# A nanobody against a JAB domain-containing protein

The starting design was a 120-residue nanobody (VHH), modelled against a surface of helices, strands and loops on its target, a JAB domain-containing protein from Chryseobacterium. All structures and binding outcomes here were computational estimates, and none was measured.

Target sequence: MNFKFENIKITIDESLLDIFNEYIQDDQKKNEAGGILTGLIYKDMVEVCNCSVPSSHDRRSRYNFVRSKIAAQEFLINRFKISDGREIYLGEWHTHPEQYPTPSYCDIVSFKKTIKTNKFYSELFFMIIVGTKGYYLAIYNKKGKVCYESKIPLE

Starting design: EVQLVESGGGLVQAGGSLRLSCAASGFRVSRRIIDWYRQAPGKQRVVVASILVSGITFYSNSVKGRFTISRDNAKNTVYLQMNSLKPEDTAVYYCAAIAIPKGEPARLYWGQGTQVTVSS

The two are predicted to dock like this:
């Protein structure tokens, strides 16, 4: 997935879309899933190239996903270390059971809090919500303001 | 079924070389990030090399310049070439990837590990 935002090329690796599609809540037995997004920043490009996935330490239900803070921190630390600081936190992804999702109030508040209370290197932060027929994608700035929103069909 | 199988470990003298292989089945190595981890006796498992889908490679500072990760998409295999081995490199080496089993969600898979022992 490729597009431009304010003269910056945004790439979301198709390998991540493969992963997200496996977690789509397209039947009532599937629980909510989520993880963090990491990637690389270049002068004129941002590449979202990696994500964490639910682990055995996460708590999941049809309508709730509680990510282990320890597992998320370990993932981030490992990616930051192995990349010599080049692969950094770029945001979060999770699933919704509706066809074309919008973020809940809790989604927005939690994501803004994460951006504002942490010293992340990035100027841009991605929220990706995976529905049964499309994605919601938003880009937030460092101040927690949404700067870009899009709805993208799965087709 | 998803499987990762490491091979190529063994006993080697300091300064020597080994090449580890990670043969994958149930997914394509070209479509996933593949990592090599190692676990020294009494220590936690730590990442030492990573290859991105794009082909970009990353290395921990302890192995940079000595180890090379690569992949052969035709053989569905990832390699770790280990040169100038030191006793500190003694560990069980694991390959890991996020993969998607048929009819199940994606998850992190590990191989069984291969022992590398570097004698002084």
């Amino acid at each position: 997935m490729n597009f431009k935002f304010e003269n910056i090329k945004i790439t979301i690796d198709e390998s991540l879309l493969d992963i997200f599609n496996e977690y789509i809540q397209d039947d009532q037995k599937k629980n909510e899933a989520g993880g963090i997004l990491t990637g690389l920043i270049y002068k004129d490009m941002v590449e979202v190239c990696n994500c964490s996935v639910p682990s055995s330490h996460d708590r999941r239900s049809r309508y709730n996903f509680v990510r282990s803070k320890i597992a998320a921190q370990e993932f981030l630390i490992n990616r930051f270390k192995i990349s010599d600081g080049r692969e950094i936190y770029l945001g979060e992804w999770h699933t919704h059971p509706e066809q074309y999702p919008t973020p809940s109030y809790c989604d927005i508040v939690s994501f803004k809090k994460t951006i504002k209370t942490n010293k992340f290197y990035s100027e841009l932060f991605f929220m990706i919500i995976v529905g049964t027929k499309g994605y919601y994608l938003a880009i937030y700035n460092k101040k927690g303001k949404v700067c870009y929103e899009s709805k993208i069909p799965l087709e | 079924e998803v499987q990762l199988v490491e091979s190529g470990g063994g006993l080697v003298q300091a300064g020597g070389s080994l090449r580890l292989s990670c043969a994958a089945s149930g997914f394509r190595v070209s479509r996933r990030i593949i990592d090599w981890y190692r676990q020294a006796p009494g220590k936690q498992r730590v990442v030492v090399a990573s290859i991105l889908v794009s082909g970009i490679t990353f290395y921990s500072n302890s192995v940079k310049g000595r180890f090379t990760i690569s992949r052969d998409n035709a053989k569905n295999t990832v390699y770790l070439q280990m040169n100038s081995l030191k006793p500190e490199d003694t560990a069980v080496y694991y390959c890991a990837a996020i993969a998607i089993p048929k009819g199940e969600p994606a998850r992190l898979y590990w191989g069984q590990g291969t022992q590398v022992t570097v004698s002084s």

Numbering is sequential along each chain, not by an antibody scheme. In the binder's CDR1, R31 and R32 formed salt bridges with target D18, I33 lay against target N50, and D35 paired with target R79. In CDR2, S50 hydrogen-bonded to that same arginine and joined F58 and framework V47 around target I82. In CDR3, I98, I100, P105 and A106 covered target D18, I19, E22, Y23 and V53.

## 1. F58V

With F58V introduced, predicted affinity fell sharply. The CDR2 phenylalanine had rested on target L40, I82, S83 and R86, whereas the valine candidate could not be placed reliably. Valine was probably too short to cover this patch.

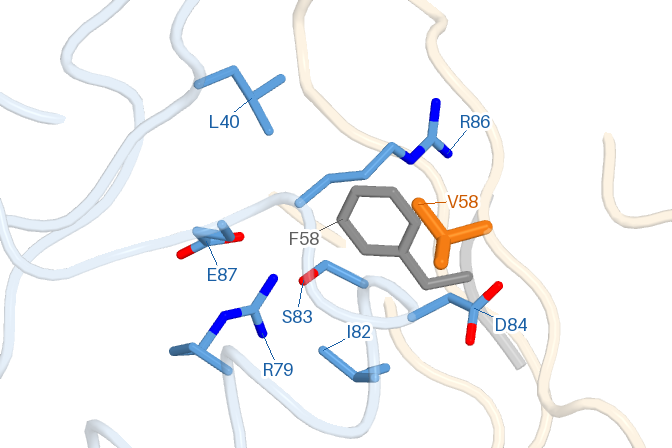
F58V near target L40, I82, S83 and R86, with the old side chain gray, the new one orange and target residues blue. The close-ups each come from a single predicted structure, whose polar contacts are dashed; the text follows the consensus of the predictions, so the two can differ.

## 2. F58H

If F58H was introduced, binding was expected to weaken greatly. No dependable binding mode emerged. Histidine kept a ring, but a smaller, more polar one, which presumably suited target L40 and I82 poorly.

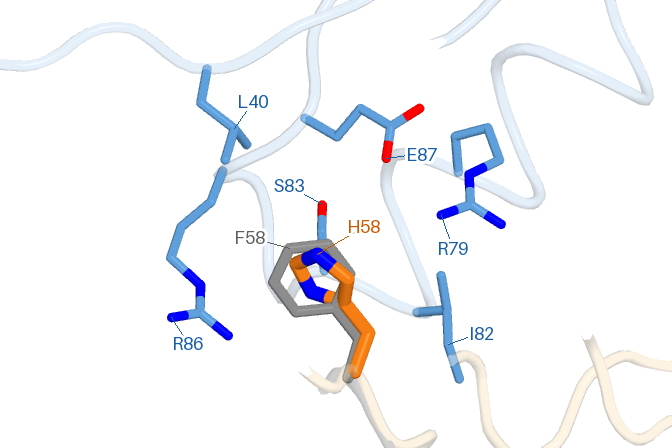
F58H laid onto the earlier design's pose, near target L40, I82, S83 and R86.

## 3. I56F

For I56F, the computed verdict was severe impairment. In CDR2, I56 had only grazed target L40 and Y42, yet phenylalanine left the binder's placement uncertain. The ring may have lacked room.

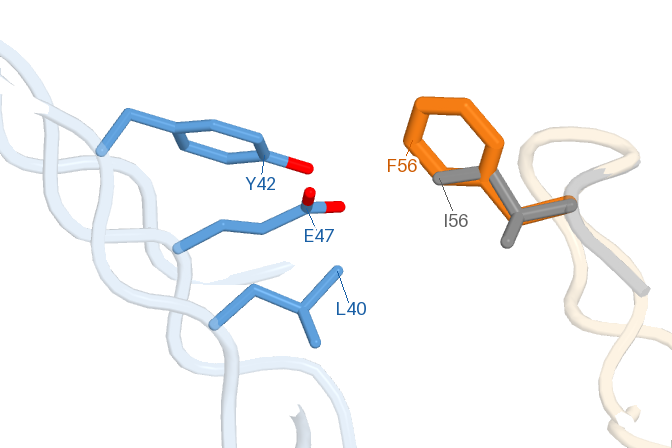
I56F beside target L40, Y42 and E47.

## 4. L108Y

With L108Y introduced, modelled affinity held steady. The CDR3 leucine had made no lasting target contact, and tyrosine merely brushed target V53, apparently too lightly to matter. The swap was not kept.

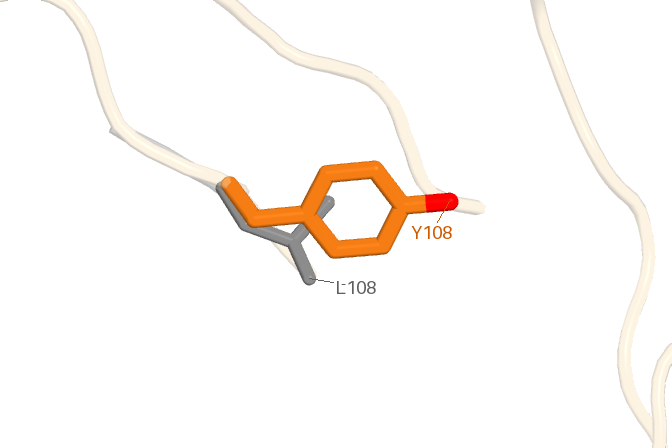
L108Y, with no target residue close enough to be drawn.

## 5. I33P

If I33P was introduced, binding was predicted to stay about the same. Packing against target N50 dwindled to a light touch, suggesting that this CDR1 isoleucine had gained little from its polar neighbour. The starting design remained the working design.

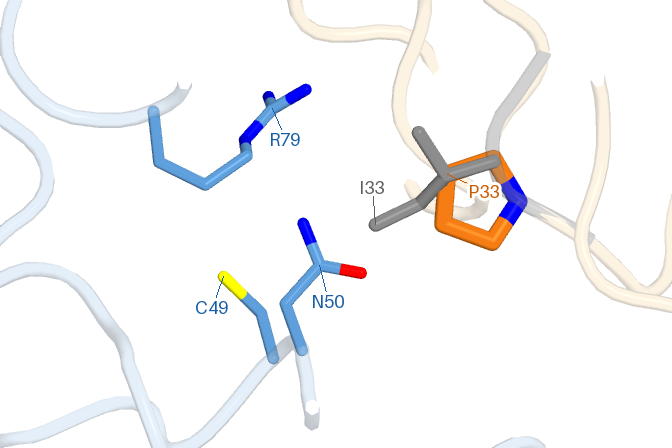
I33P beside target C49, N50 and R79.

## 6. I56G

For I56G, the predicted verdict was a large impairment. Removing the side chain that had skimmed target L40 and Y42 left no trustworthy pose. Such faint contacts did not explain why both glycine and phenylalanine fared badly; perhaps the branched isoleucine helped shape CDR2.

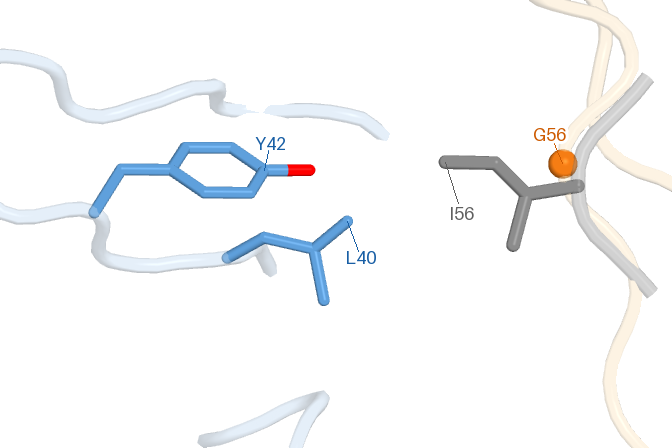
I56G beside target L40 and Y42.

## 7. F58L

With F58L introduced, computed affinity fell, though less than with valine or histidine. The ring's contacts with target L40, I82, S83 and R86 again gave way to an uncertain pose. Leucine's hydrophobic bulk may have been a partial substitute for a broad, nonpolar ring.

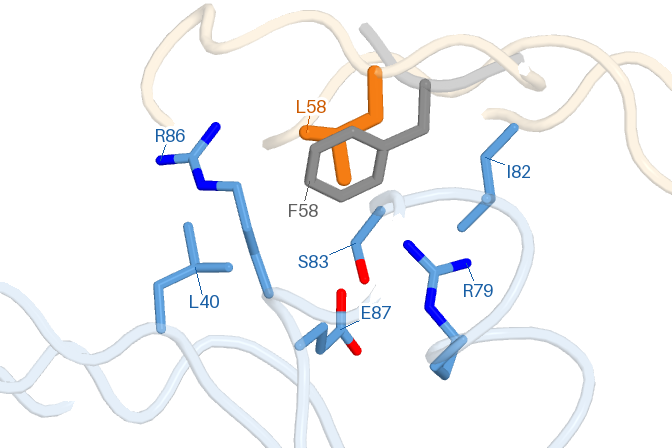
F58L near target L40, I82, S83 and R86.

## 8. A106Y

If A106Y was introduced, binding was expected to weaken drastically. The CDR3 alanine had nestled against target Y23, with a backbone hydrogen bond to it, while the candidate found no convincing fit. So close an approach probably left no space for tyrosine.

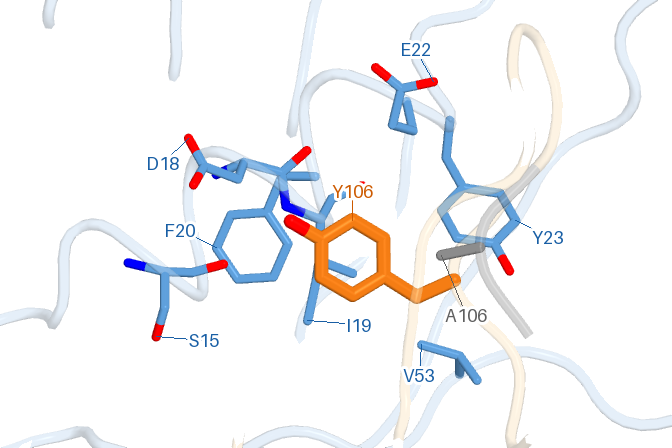
A106Y laid onto the earlier design's pose, near target I19, E22 and Y23.

## 9. I33N

For I33N, the computed verdict was improvement. Where isoleucine had leaned on target N50, asparagine hydrogen-bonded to the backbone of target C49, and binder L52 also settled against that cysteine. An amide can satisfy exposed backbone groups on a strand, which plausibly gave it an advantage over isoleucine and proline. I33N entered the working design.

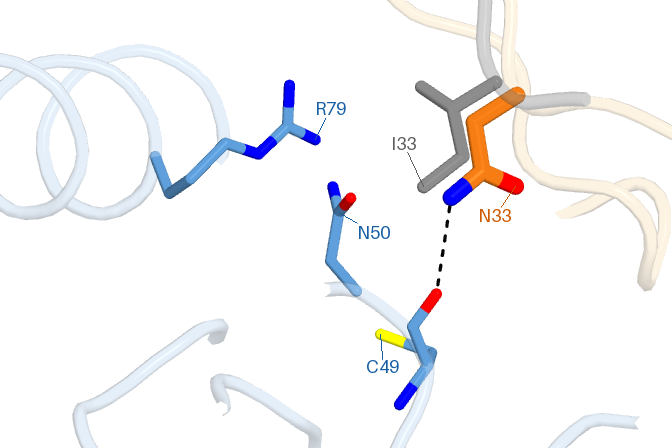
I33N beside target C49, N50 and R79.

## 10. I100A

With I100A introduced, predicted affinity rose. The CDR3 isoleucine had contacted target D18, I19 and E22. Alanine kept only the glutamate contact, but binder R32 gained a salt bridge to that same residue. Trimming the side chain may have made room for the charge pair. I100A was carried forward alongside I33N.

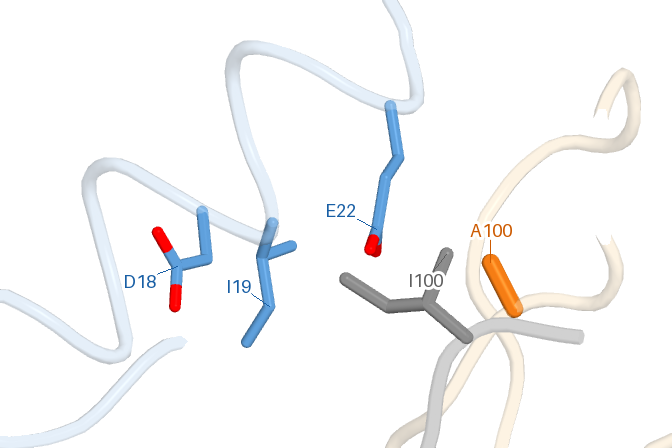
I100A beside target D18, I19 and E22.

## 11. S50R

If S50R was introduced, binding was predicted to weaken severely. The CDR2 serine had hydrogen-bonded to target R79; with arginine, the complex could not be modelled with confidence. A long, positive side chain facing another arginine likely brought both crowding and repulsion.

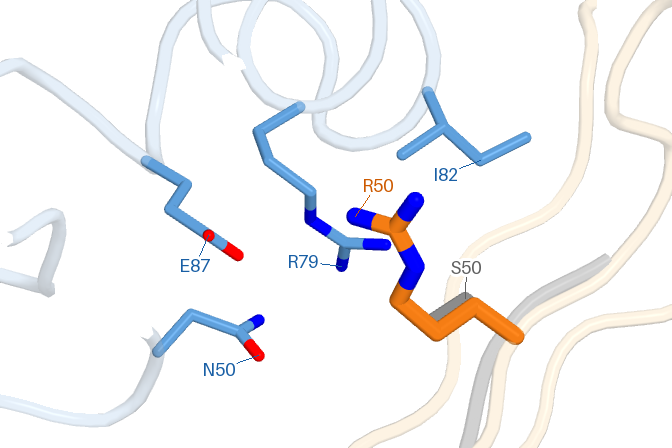
S50R laid onto the earlier design's pose, near target N50, R79, I82 and E87.

## 12. D35E

For D35E, the modelled verdict was major impairment. Glutamate preserved the CDR1 salt bridge with target R79, but binder S50 lost its hydrogen bond to that arginine. The extra methylene probably disturbed an arrangement that depended on reach as well as charge.

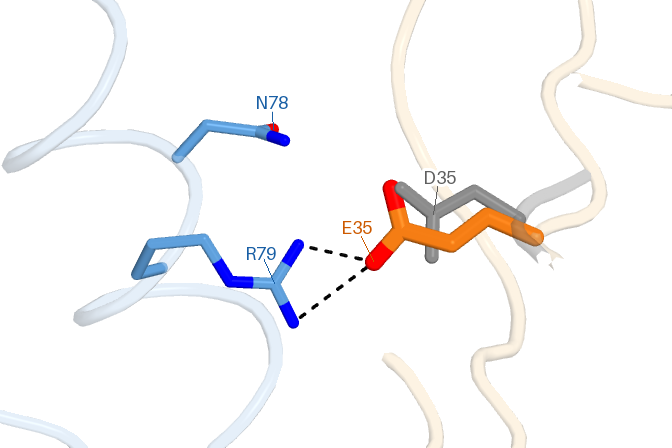
D35E beside target N78 and R79.

## 13. A100V

With A100V introduced, computed affinity dropped. Valine rested on target E22 as alanine had, but the salt bridge from binder R32 to that glutamate disappeared. Together with the isoleucine result, this suggested that branched bulk here hindered neighbouring contacts.

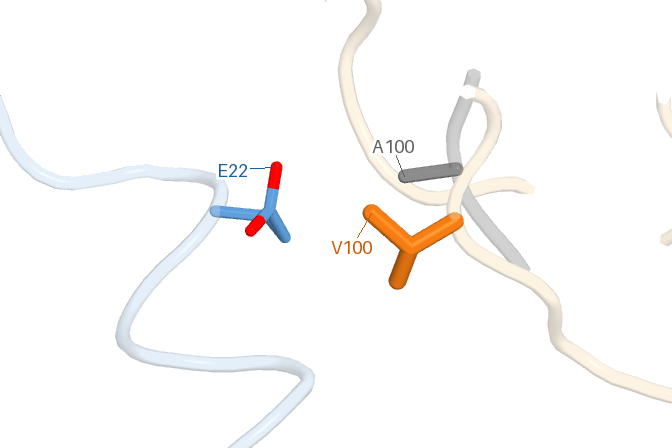
A100V beside target E22.

## 14. R32Y

If R32Y was introduced, binding was expected to improve. This CDR1 position traded its salt bridge with target E22 for packing on target S15 and D18 and a hydrogen bond to the aspartate. Tyrosine seemed to suit the helix by offering both a flat surface and a hydroxyl.

Other contacts shifted too and may have contributed. Binder I98 reached target F75, and binder A100 met target D18 and I19. Meanwhile, binder R31 lost a salt bridge with target E14, and binder L52 and P105 eased off target C49 and Y23, respectively. R32Y joined the working design.

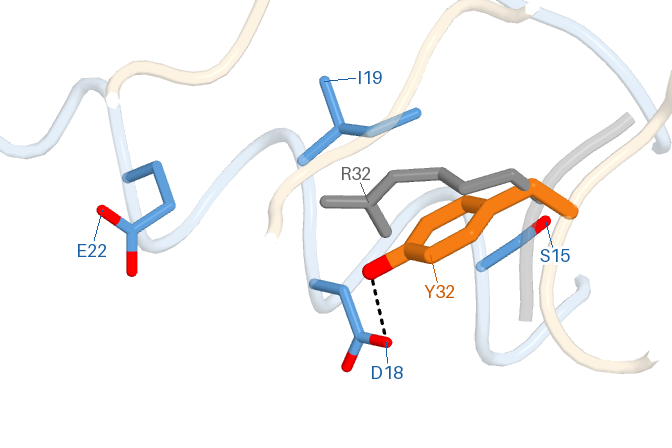
R32Y near target S15, D18, I19 and E22.

## 15. L108P

For L108P, the predicted verdict was impairment. Leucine had by now lightly touched target V53, and proline sat more firmly on it, but binder I98 lost contact with target F75. Unlike the tyrosine tolerated earlier, proline restricts the backbone and may have distorted CDR3.

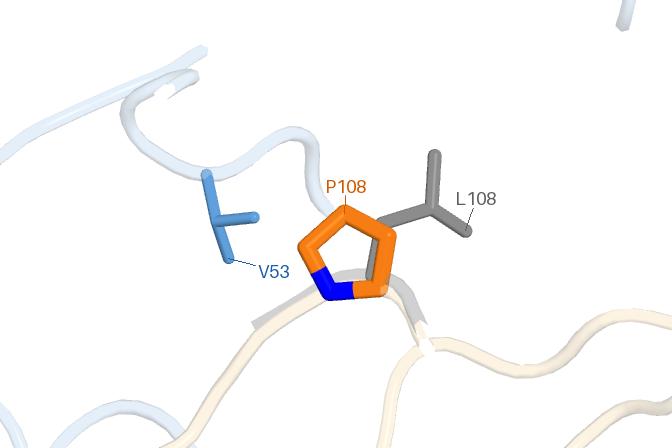
L108P beside target V53.

## 16. Y59L

With Y59L introduced, modelled affinity was essentially unchanged. Both side chains only skimmed target I82, so this CDR2 position appeared peripheral. The working design kept its tyrosine.

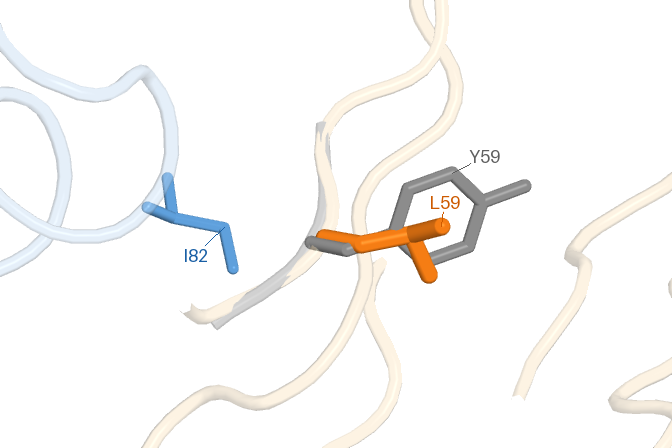
Y59L beside target I82.

## 17. L52F

If L52F was introduced, binding was predicted to weaken greatly. The CDR2 leucine had made glancing contacts with target L40, C49, N50, R79 and E87, whereas phenylalanine pressed on the cysteine. That change alone did not explain the loss, though the larger ring may have fitted this enclosed spot poorly. Leucine stayed.

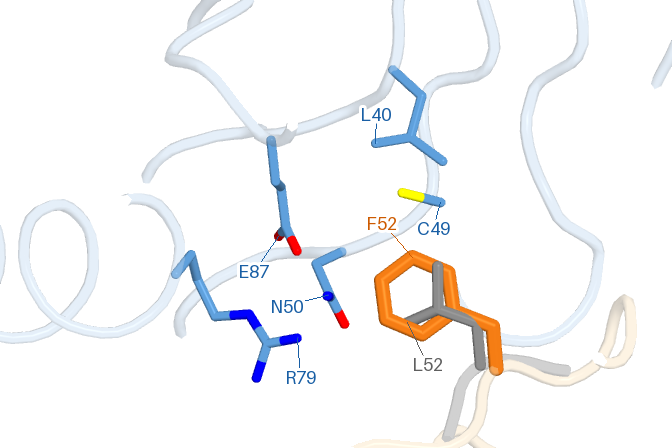
L52F among target L40, C49, N50, R79 and E87.

## What this target wants from a binder

The best design overall carried R32Y/I33N/I100A. It was predicted to bind far better than the starting design, and its interface was modelled with confidence.

Final design: EVQLVESGGGLVQAGGSLRLSCAASGFRVSRYNIDWYRQAPGKQRVVVASILVSGITFYSNSVKGRFTISRDNAKNTVYLQMNSLKPEDTAVYYCAAIAAPKGEPARLYWGQGTQVTVSS

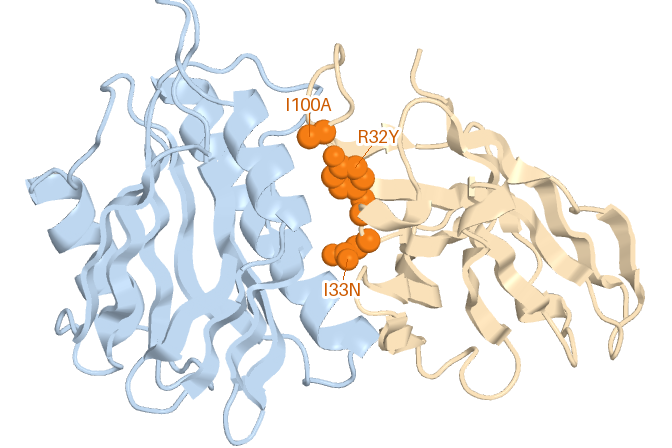
The whole final complex, with the target pale blue, the binder pale orange and the side chains of R32Y/I33N/I100A as orange spheres.

Along the target helix bearing S15 to Y23, the predictions favored binder R31 and Y32 as polar partners for target D18, with small alanines at binder positions 100 and 106. Nearby, the binder's hydrophobic I98 spanned target I19, V53 and F75.

Elsewhere, they favored short polar side chains: binder N33 hydrogen-bonding to target N50 and the target C49 backbone, and binder D35 and S50 holding target R79. Around target I82, they favored the nonpolar ring of binder F58, with framework V47 alongside.

The predictions argued against adding bulk at binder positions 50, 52, 100 or 106, lengthening the acid at 35, or placing proline at 108. They also favored leaving binder I56 and F58 alone, since every replacement tried was computed to weaken binding, even though the isoleucine scarcely met the target.